# Fitting a minibinder to a barstar domain

A binding site that mixes oily and charged side chains poses two problems at once. A binder has to cover the nonpolar surface closely, and any charge it shields from water needs a new partner. The site here, on a barstar (barnase inhibitor) domain-containing protein from Flavobacteriales, is a mostly helical surface where leucine, methionine and tyrosine lie among acidic and basic residues.

The target sequence: MDFTNYRKDYLKITIDLRNVKTERAFLMKMQEMFQFPSYFWLNFNSLNDCMLSLDWIDERTIEIDFFHLEELKDTNNSLYIIVKESLTMYKDYWQKREDKQVTFNF

The starting design, a helical minibinder of 66 residues: RRRDRTIRRKLEILRWLMERGSLRFAVEYYASIEEQVRENAGELSPEIRRLFRRYRRRFRRFLRRQ

The two are predicted to dock like this:
Amino acid sequence: MDFTNYRKDYLKITIDLRNVKTERAFLMKMQEMFQFPSYFWLNFNSLNDCMLSLDWIDERTIEIDFFHLEELKDTNNSLYIIVKESLTMYKDYWQKREDKQVTFNF
Amino acid sequence: RRRDRTIRRKLEILRWLMERGSLRFAVEYYASIEEQVRENAGELSPEIRRLFRRYRRRFRRFLRRQ
């Protein structure tokens, strides 16, 4: 098996949420790490559109790891709830899809 | 017909959200679709406008069952 070819069809995205305390900071971090298209607006409706399409990403296998999400519970609980609900919905959506293998670890 | 494809995909996601029973996300997603259809009405095909009206009825039924 050619490991170089295997890696070309695989993308790993790591989202470190340490010191991310506001909705704007979270959305900007997501924009940066996913390289969202120019039509992305800094709001959760736009985030949902991007995360449920991922159509600018060519790789068929995408692994997405979130670190330090639980710290947000103490510093901004309302944001934590929204983020946790959104990531859970994205995980559920992609679990059933066959066009891409997208996994969420949070 | 990029706007047509975008609206069709969003309606498919709305369907999935309703089947999942995700009330809050379905309401927010429907509102977003409705706004986009209104803002881009002249650029959407008659087919897509009819499809939106069909999903509007389905969404209203979904709300009544909640």

All structures and binding outcomes here are computed predictions, with nothing measured in the lab. Each step makes substitutions in the running best, initially the starting design, and is compared with it.

## Step 1: R9A + R24M + E28R

The predicted effect of R9A + R24M + E28R on binding is strongly unfavorable. In the starting binder, Arg9 on helix 1 hydrogen-bonds to the backbone of target Leu52. On helix 2, Arg24 forms a salt bridge with target Glu85, and Glu28 grazes target Asn45. The variant cannot be placed reliably on the target, perhaps because two polar anchors vanish together.

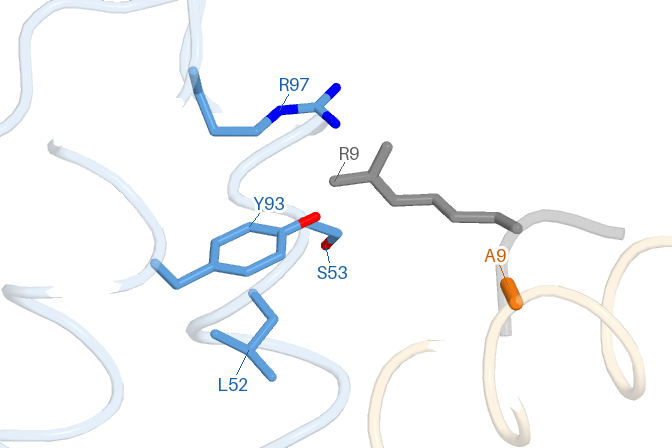
R9A near target Leu52, Ser53 and Arg97, with the old side chain gray, the new one orange and target residues blue. In every panel, a dashed line is a polar contact in that particular model; only those that persist from model to model count as bonds in the text.

## Step 2: I13R + F25I + Y29W

For this binder, I13R + F25I + Y29W is predicted to hinder binding severely. Binder Ile13 originally rests on target Leu52, Phe25 lies against target Glu85, Ser86 and Met89, and Tyr29 hydrogen-bonds to target Asp49. No dependable complex emerges. Putting a charge against leucine is a plausible cost, though both aromatic contacts are altered too.

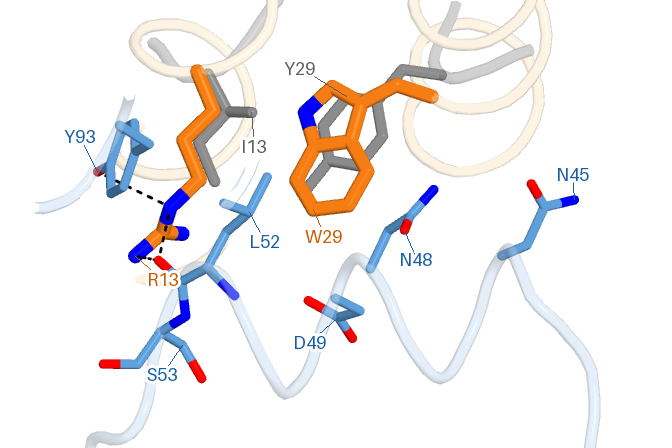
I13R and Y29W with target residues including Asp49, Leu52 and Tyr93.

## Step 3: R9W + W16R + F25M

Within the binding region, R9W + W16R + F25M strongly disfavors predicted binding. Binder Trp16 normally covers target Met89, Asp92 and Tyr93, and arginine is probably a poor replacement for its broad ring. The binder also gives up the Arg9 hydrogen bond and the Phe25 ring, and its position on the target becomes uncertain.

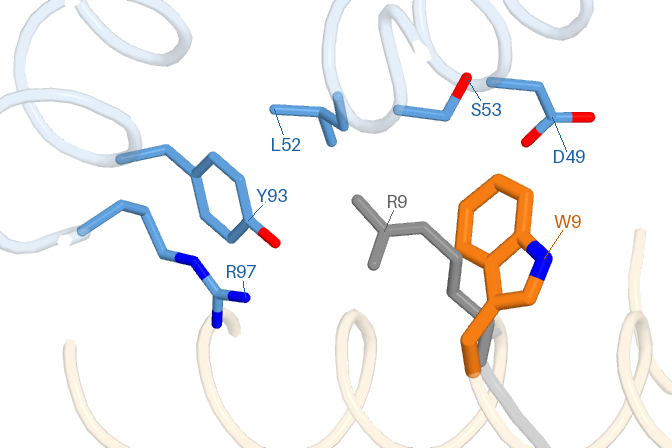
R9W, with the variant laid onto the earlier design's pose, near target Leu52, Ser53 and Arg97.

## Step 4: R9M + R20I

Given R9M + R20I, the expected binding is greatly diminished. Binder Arg20, on helix 1, does two jobs: it leans on target Met89 and pairs with target Asp92. Isoleucine offers nonpolar surface but no charge, and methionine cannot donate the hydrogen bond of binder Arg9. These losses may explain why no clear binding arrangement appears.

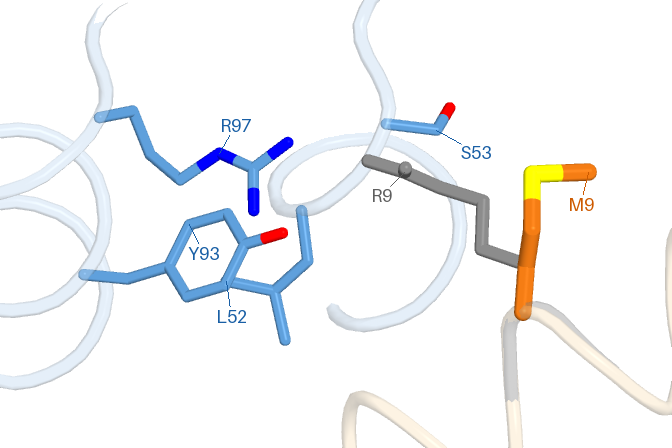
R9M, overlaid on the earlier design's pose, beside target Leu52, Ser53, Tyr93 and Arg97.

## Step 5: R9T + R20E

Against this target, R9T + R20E is computed to be highly unfavorable. Threonine is probably too short to reach the target backbone as binder Arg9 does, while Glu20 puts an acid where target Asp92 had a positive partner. With no reliable placement of the variant, repulsion is only an inference. The starting design remains the running best.

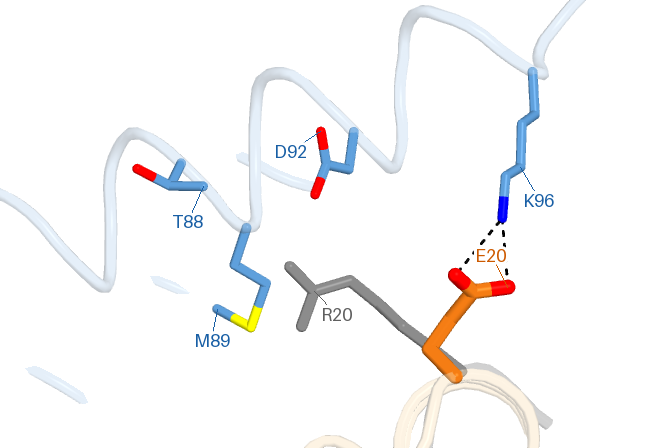
R20E among target Thr88, Met89, Asp92 and Lys96.

## Step 6: I13A + W16F + Y29F

For this binder, I13A + W16F + Y29F greatly helps predicted binding, and all three substitutions enter the running best. Each side chain shrinks, yet each finds another neighbor. Binder Ala13 touches target Tyr93 as well as Leu52. Binder Phe16 keeps the tryptophan's partners and adds target Lys96. Binder Phe29 loses the hydrogen bond to target Asp49 but still lies against it, and now reaches target Leu52.

Elsewhere on the binder, Glu12 gains a salt bridge to target Arg97, Glu28 settles against target Asn45, and Arg9 loses its hydrogen bond to the target backbone. Less bulk may let the helices seat more snugly, although no one substitution can take the credit.

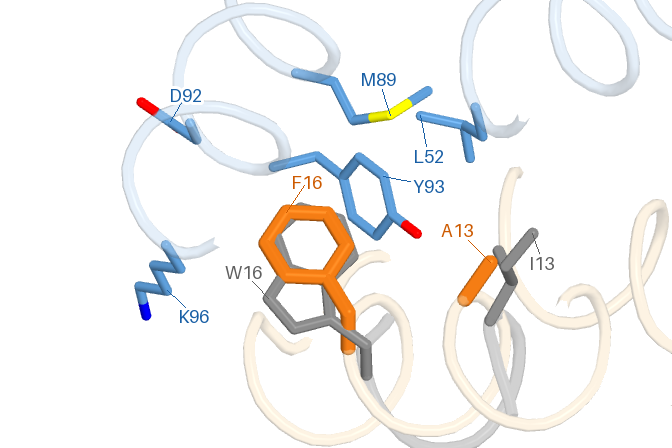
W16F and I13A with target Leu52, Met89, Asp92, Tyr93 and Lys96.

## Step 7: R9Y + L17E

On the binding face of helix 1, R9Y + L17E heavily disfavors modelled binding. Binder Arg9 has little to lose at this point, merely sitting near the like-charged target Arg97, but binder Leu17 rests on target Met89. An acid against that nonpolar side chain is a likely problem, though the variant yields no trustworthy complex to inspect.

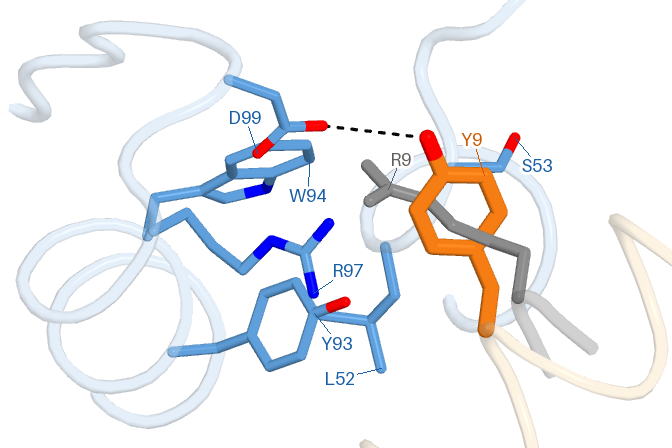
R9Y with target residues including Ser53, Trp94, Arg97 and Asp99.

## Step 8: S32G + I33V

Given S32G + I33V, binding is expected to improve, and the pair is carried into the running best. Neither position, both on binder helix 2, makes lasting contact with the target before or after. The contacts do not explain the gain; an adjustment in the binder's own packing is one possibility.

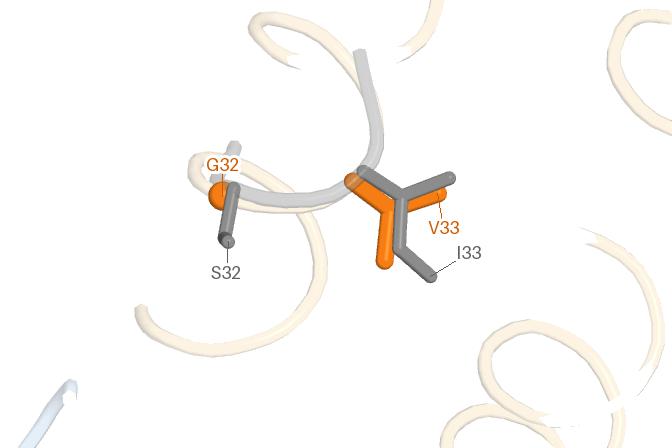
S32G and I33V, with no target residue close enough to be drawn.

## Step 9: K10R + F25V + E28H

The prediction for K10R + F25V + E28H is strongly unfavorable. Binder Lys10 forms a salt bridge with target Asp49, and arginine at least preserves the charge. Valine, however, is unlikely to span the surface that binder Phe25 covers, and histidine changes the partner of target Asn45. The variant does not dock convincingly, so the causes stay entangled.

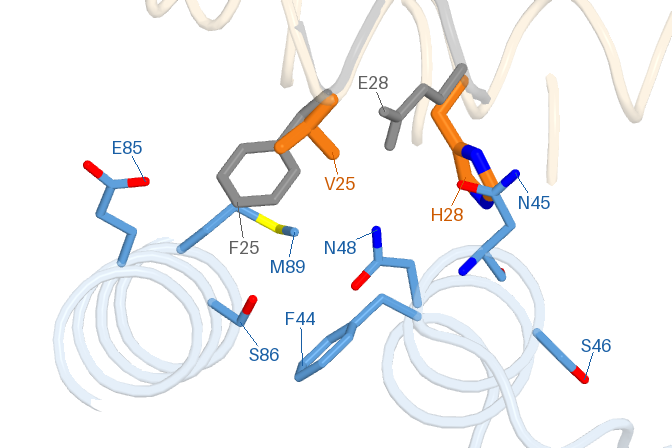
F25V and E28H, laid onto the earlier design's pose, near target Asn45, Glu85, Ser86 and Met89.

## Step 10: F16Y + F29S

For this binder, F16Y + F29S sharply hinders computed binding. Binder Tyr16 hydrogen-bonds to the backbone of target Met89 and Tyr93 and touches Leu52, while binder Ser29 gives up target Leu52 and only brushes Asn45.

The whole binder shifts: its Arg9 meets target Tyr39, its Ala13 leaves target Leu52, and its Phe25 leaves target Glu85 and Ser86. The new hydrogen bonds apparently cannot repay the lost packing.

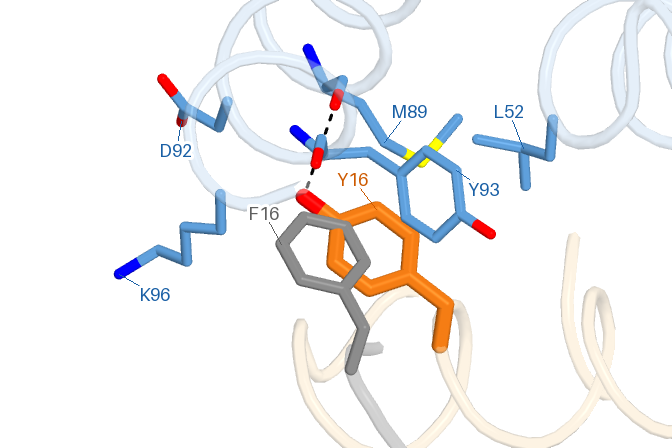
F16Y beside target Leu52, Met89, Asp92, Tyr93 and Lys96.

## Step 11: R20E + E28G + I48A

Made in and beyond the binding region, R20E + E28G + I48A strongly disfavors predicted binding. Binder Glu20 pairs with target Lys96, but the arginine's contacts with target Met89 and Asp92 are gone. Binder Gly28 scarcely reaches target Asn45. Position 48, on binder helix 3, has no stable target contact either way, so any effect there is probably indirect.

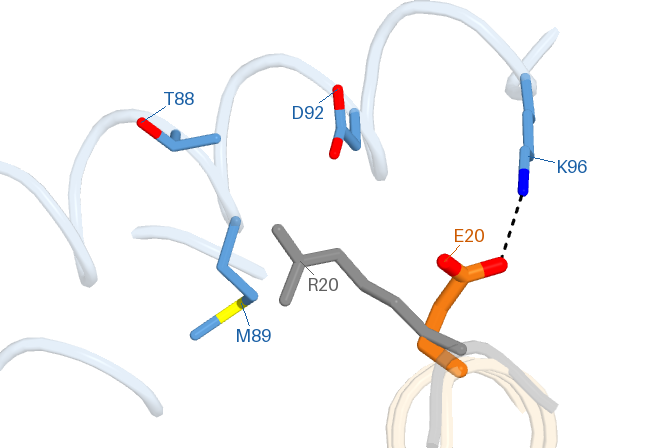
R20E with target Thr88, Met89, Asp92 and Lys96.

## Step 12: R20E + E28G

Given R20E + E28G, expected binding is again much diminished, so the loss does not require I48A. Binder Glu20 finds target Lys96 but also sits near the negative charge of target Asp92, and binder Gly28 hardly meets target Asn45. Added contacts, from binder Leu17 to target Leu52 and binder Phe29 to target Asp49, do not compensate.

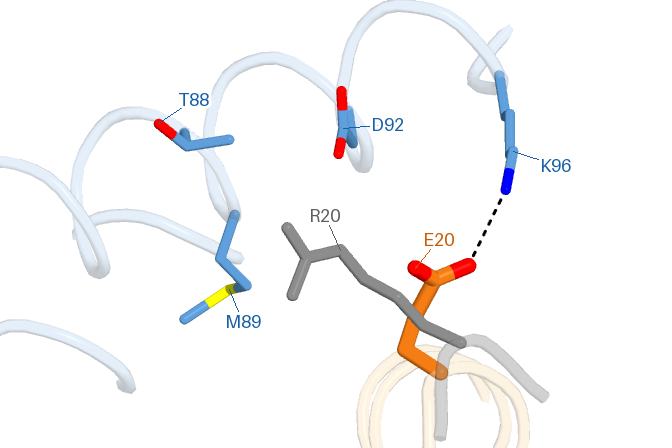
R20E and the nearby target residues Thr88, Met89, Asp92 and Lys96.

## Step 13: R9E + A13T + E28Q

R9E + A13T + E28Q comes out as very unfavorable for modelled binding. In the running best, Arg9 now touches target Ser53 and pairs with target Asp99, though it remains near target Arg97. Glutamate might suit that arginine but repel the aspartate. Threonine may fit poorly where binder Ala13 meets target Leu52 and Tyr93, and glutamine removes a charge beside target Asn45. No credible complex is available to check these ideas.

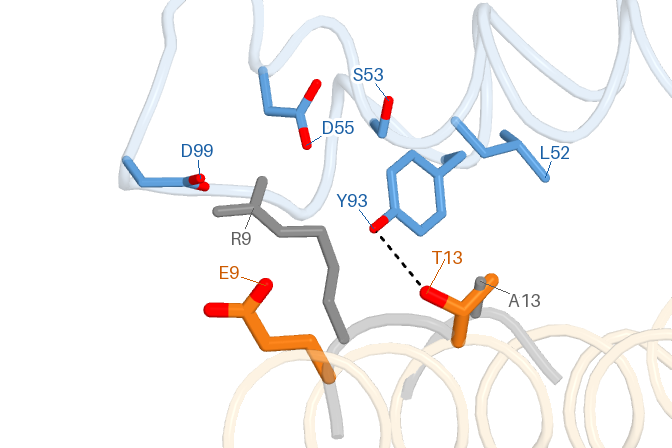
R9E and A13T near target Leu52, Ser53, Asp55, Tyr93 and Asp99.

## Step 14: K10Q + R24W

For this binder, K10Q + R24W is expected to hinder binding greatly. Binder Gln10 keeps a hydrogen bond to target Asp49 in place of the salt bridge, while Trp24 loses target Glu85 and finds no regular partner. Binder Phe29 regains contact with target Asp49, but that seems small compensation for two charge pairs.

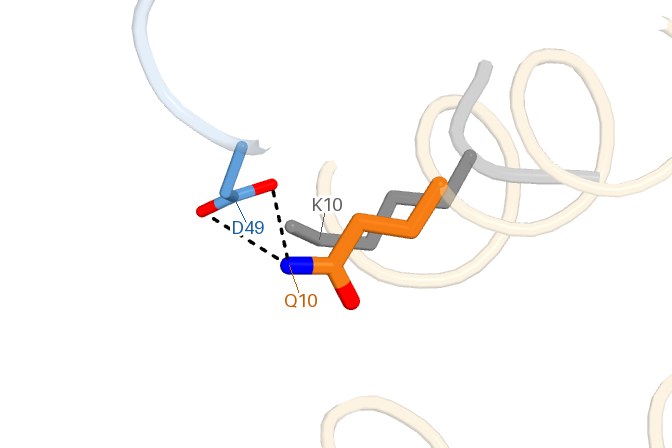
K10Q beside target Asp49.

## Step 15: R20E + Q36A + I48A

Spread across the binder's helices, R20E + Q36A + I48A strongly disfavors computed binding. Binder positions 36 and 48 make no consistent target contact before or after. Binder Glu20 once more pairs with target Lys96 while lying near target Asp92. Since binder Glu28 is intact this time, the charge reversal is the common suspect, although it is never tried alone.

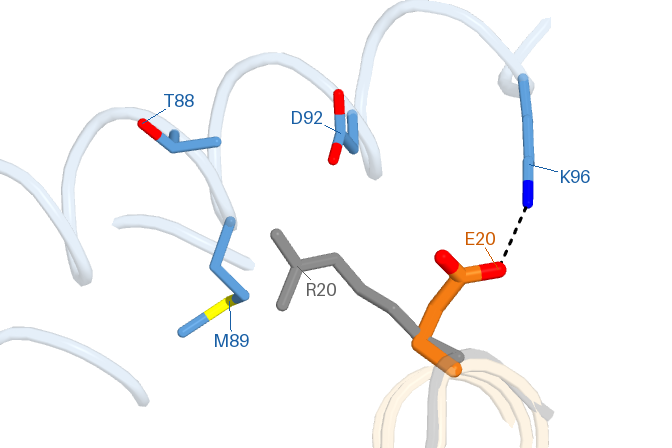
R20E in the neighborhood of target Thr88, Met89, Asp92 and Lys96.

## Step 16: R3M + E28G + F29Q

Given R3M + E28G + F29Q, predicted binding is diminished. Binder Gln29 fails to keep the ring's contact with target Leu52, and Gly28 only skims target Asn45. Binder position 3 has no persistent target contact in either form, so reduced packing along helix 2 is the likelier cause.

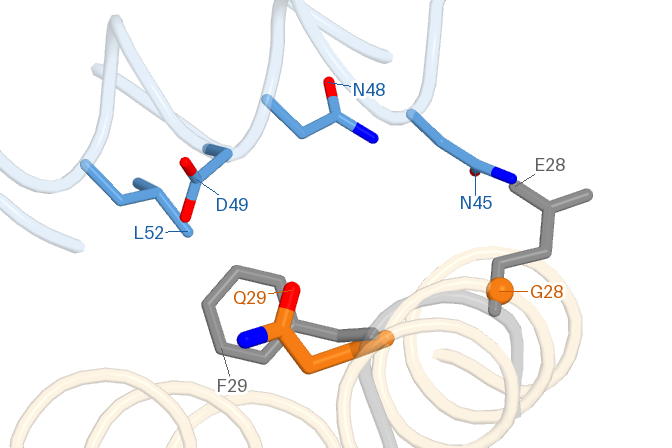
F29Q and E28G with target Asn45, Asn48, Asp49 and Leu52.

## Step 17: E12K + L17I

Within the binding region, E12K + L17I is predicted to disfavor binding severely. Binder Glu12 pairs with target Arg97, which lysine would be expected to repel. Isoleucine branches closer to the backbone than leucine and may sit less well on target Met89. The variant has no well-defined placement, and the running best stands.

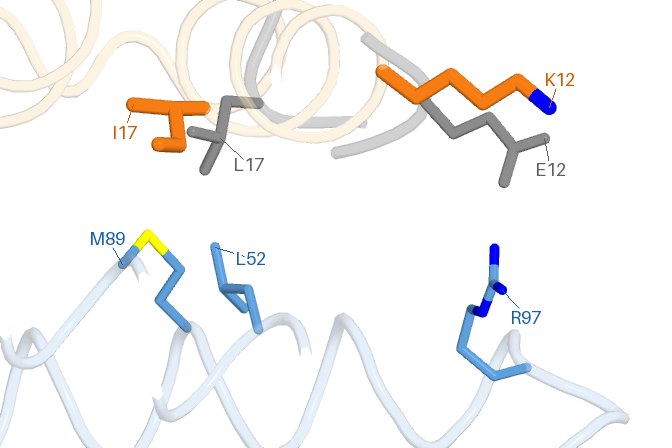
L17I and E12K near target Leu52, Met89 and Arg97.

## What this target wants from a binder

The overall best is the design from step 8, carrying I13A + W16F + Y29F + S32G + I33V. Its predicted binding is far better than that of the start, and its interface is modelled with confidence.

The final sequence: RRRDRTIRRKLEALRFLMERGSLRFAVEFYAGVEEQVRENAGELSPEIRRLFRRYRRRFRRFLRRQ

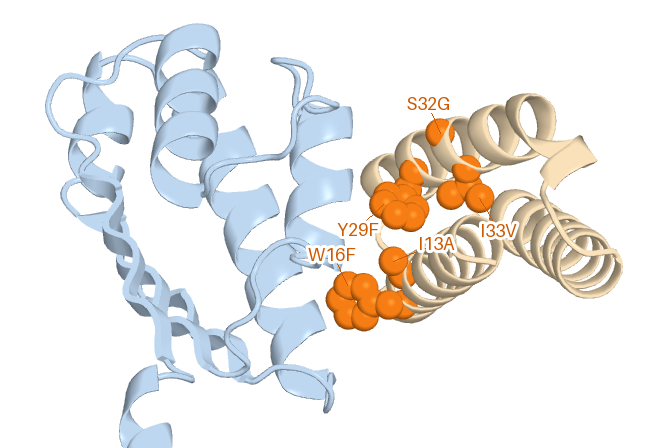
The whole final complex, with the target pale blue, the binder pale orange and the side chains that differ from the start as orange spheres.

The predictions favor a compact nonpolar center over target Leu52, Met89 and Tyr93. The binder supplies it with a small alanine at 13, leucine at 17, and phenylalanines at 16, 25 and 29.

Around that center, they favor complementary charges: binder Lys10 with target Asp49, Arg20 with target Asp92, Arg24 with target Glu85, and Glu12 with target Arg97. Binder Arg9 reaches target Asp99 despite a positive neighbor, and binder Glu28 rests on target Asn45. Gly32 and Val33 in the binder are favored as a pair, for reasons the contacts leave open.

Because the substitutions come in groups, each single-position preference is an inference. Taken together, the predictions argue against putting charged or polar side chains in the center, replacing its rings with non-aromatic residues, and removing or reversing the surrounding charges, even when the replacement finds a hydrogen bond or salt bridge of its own.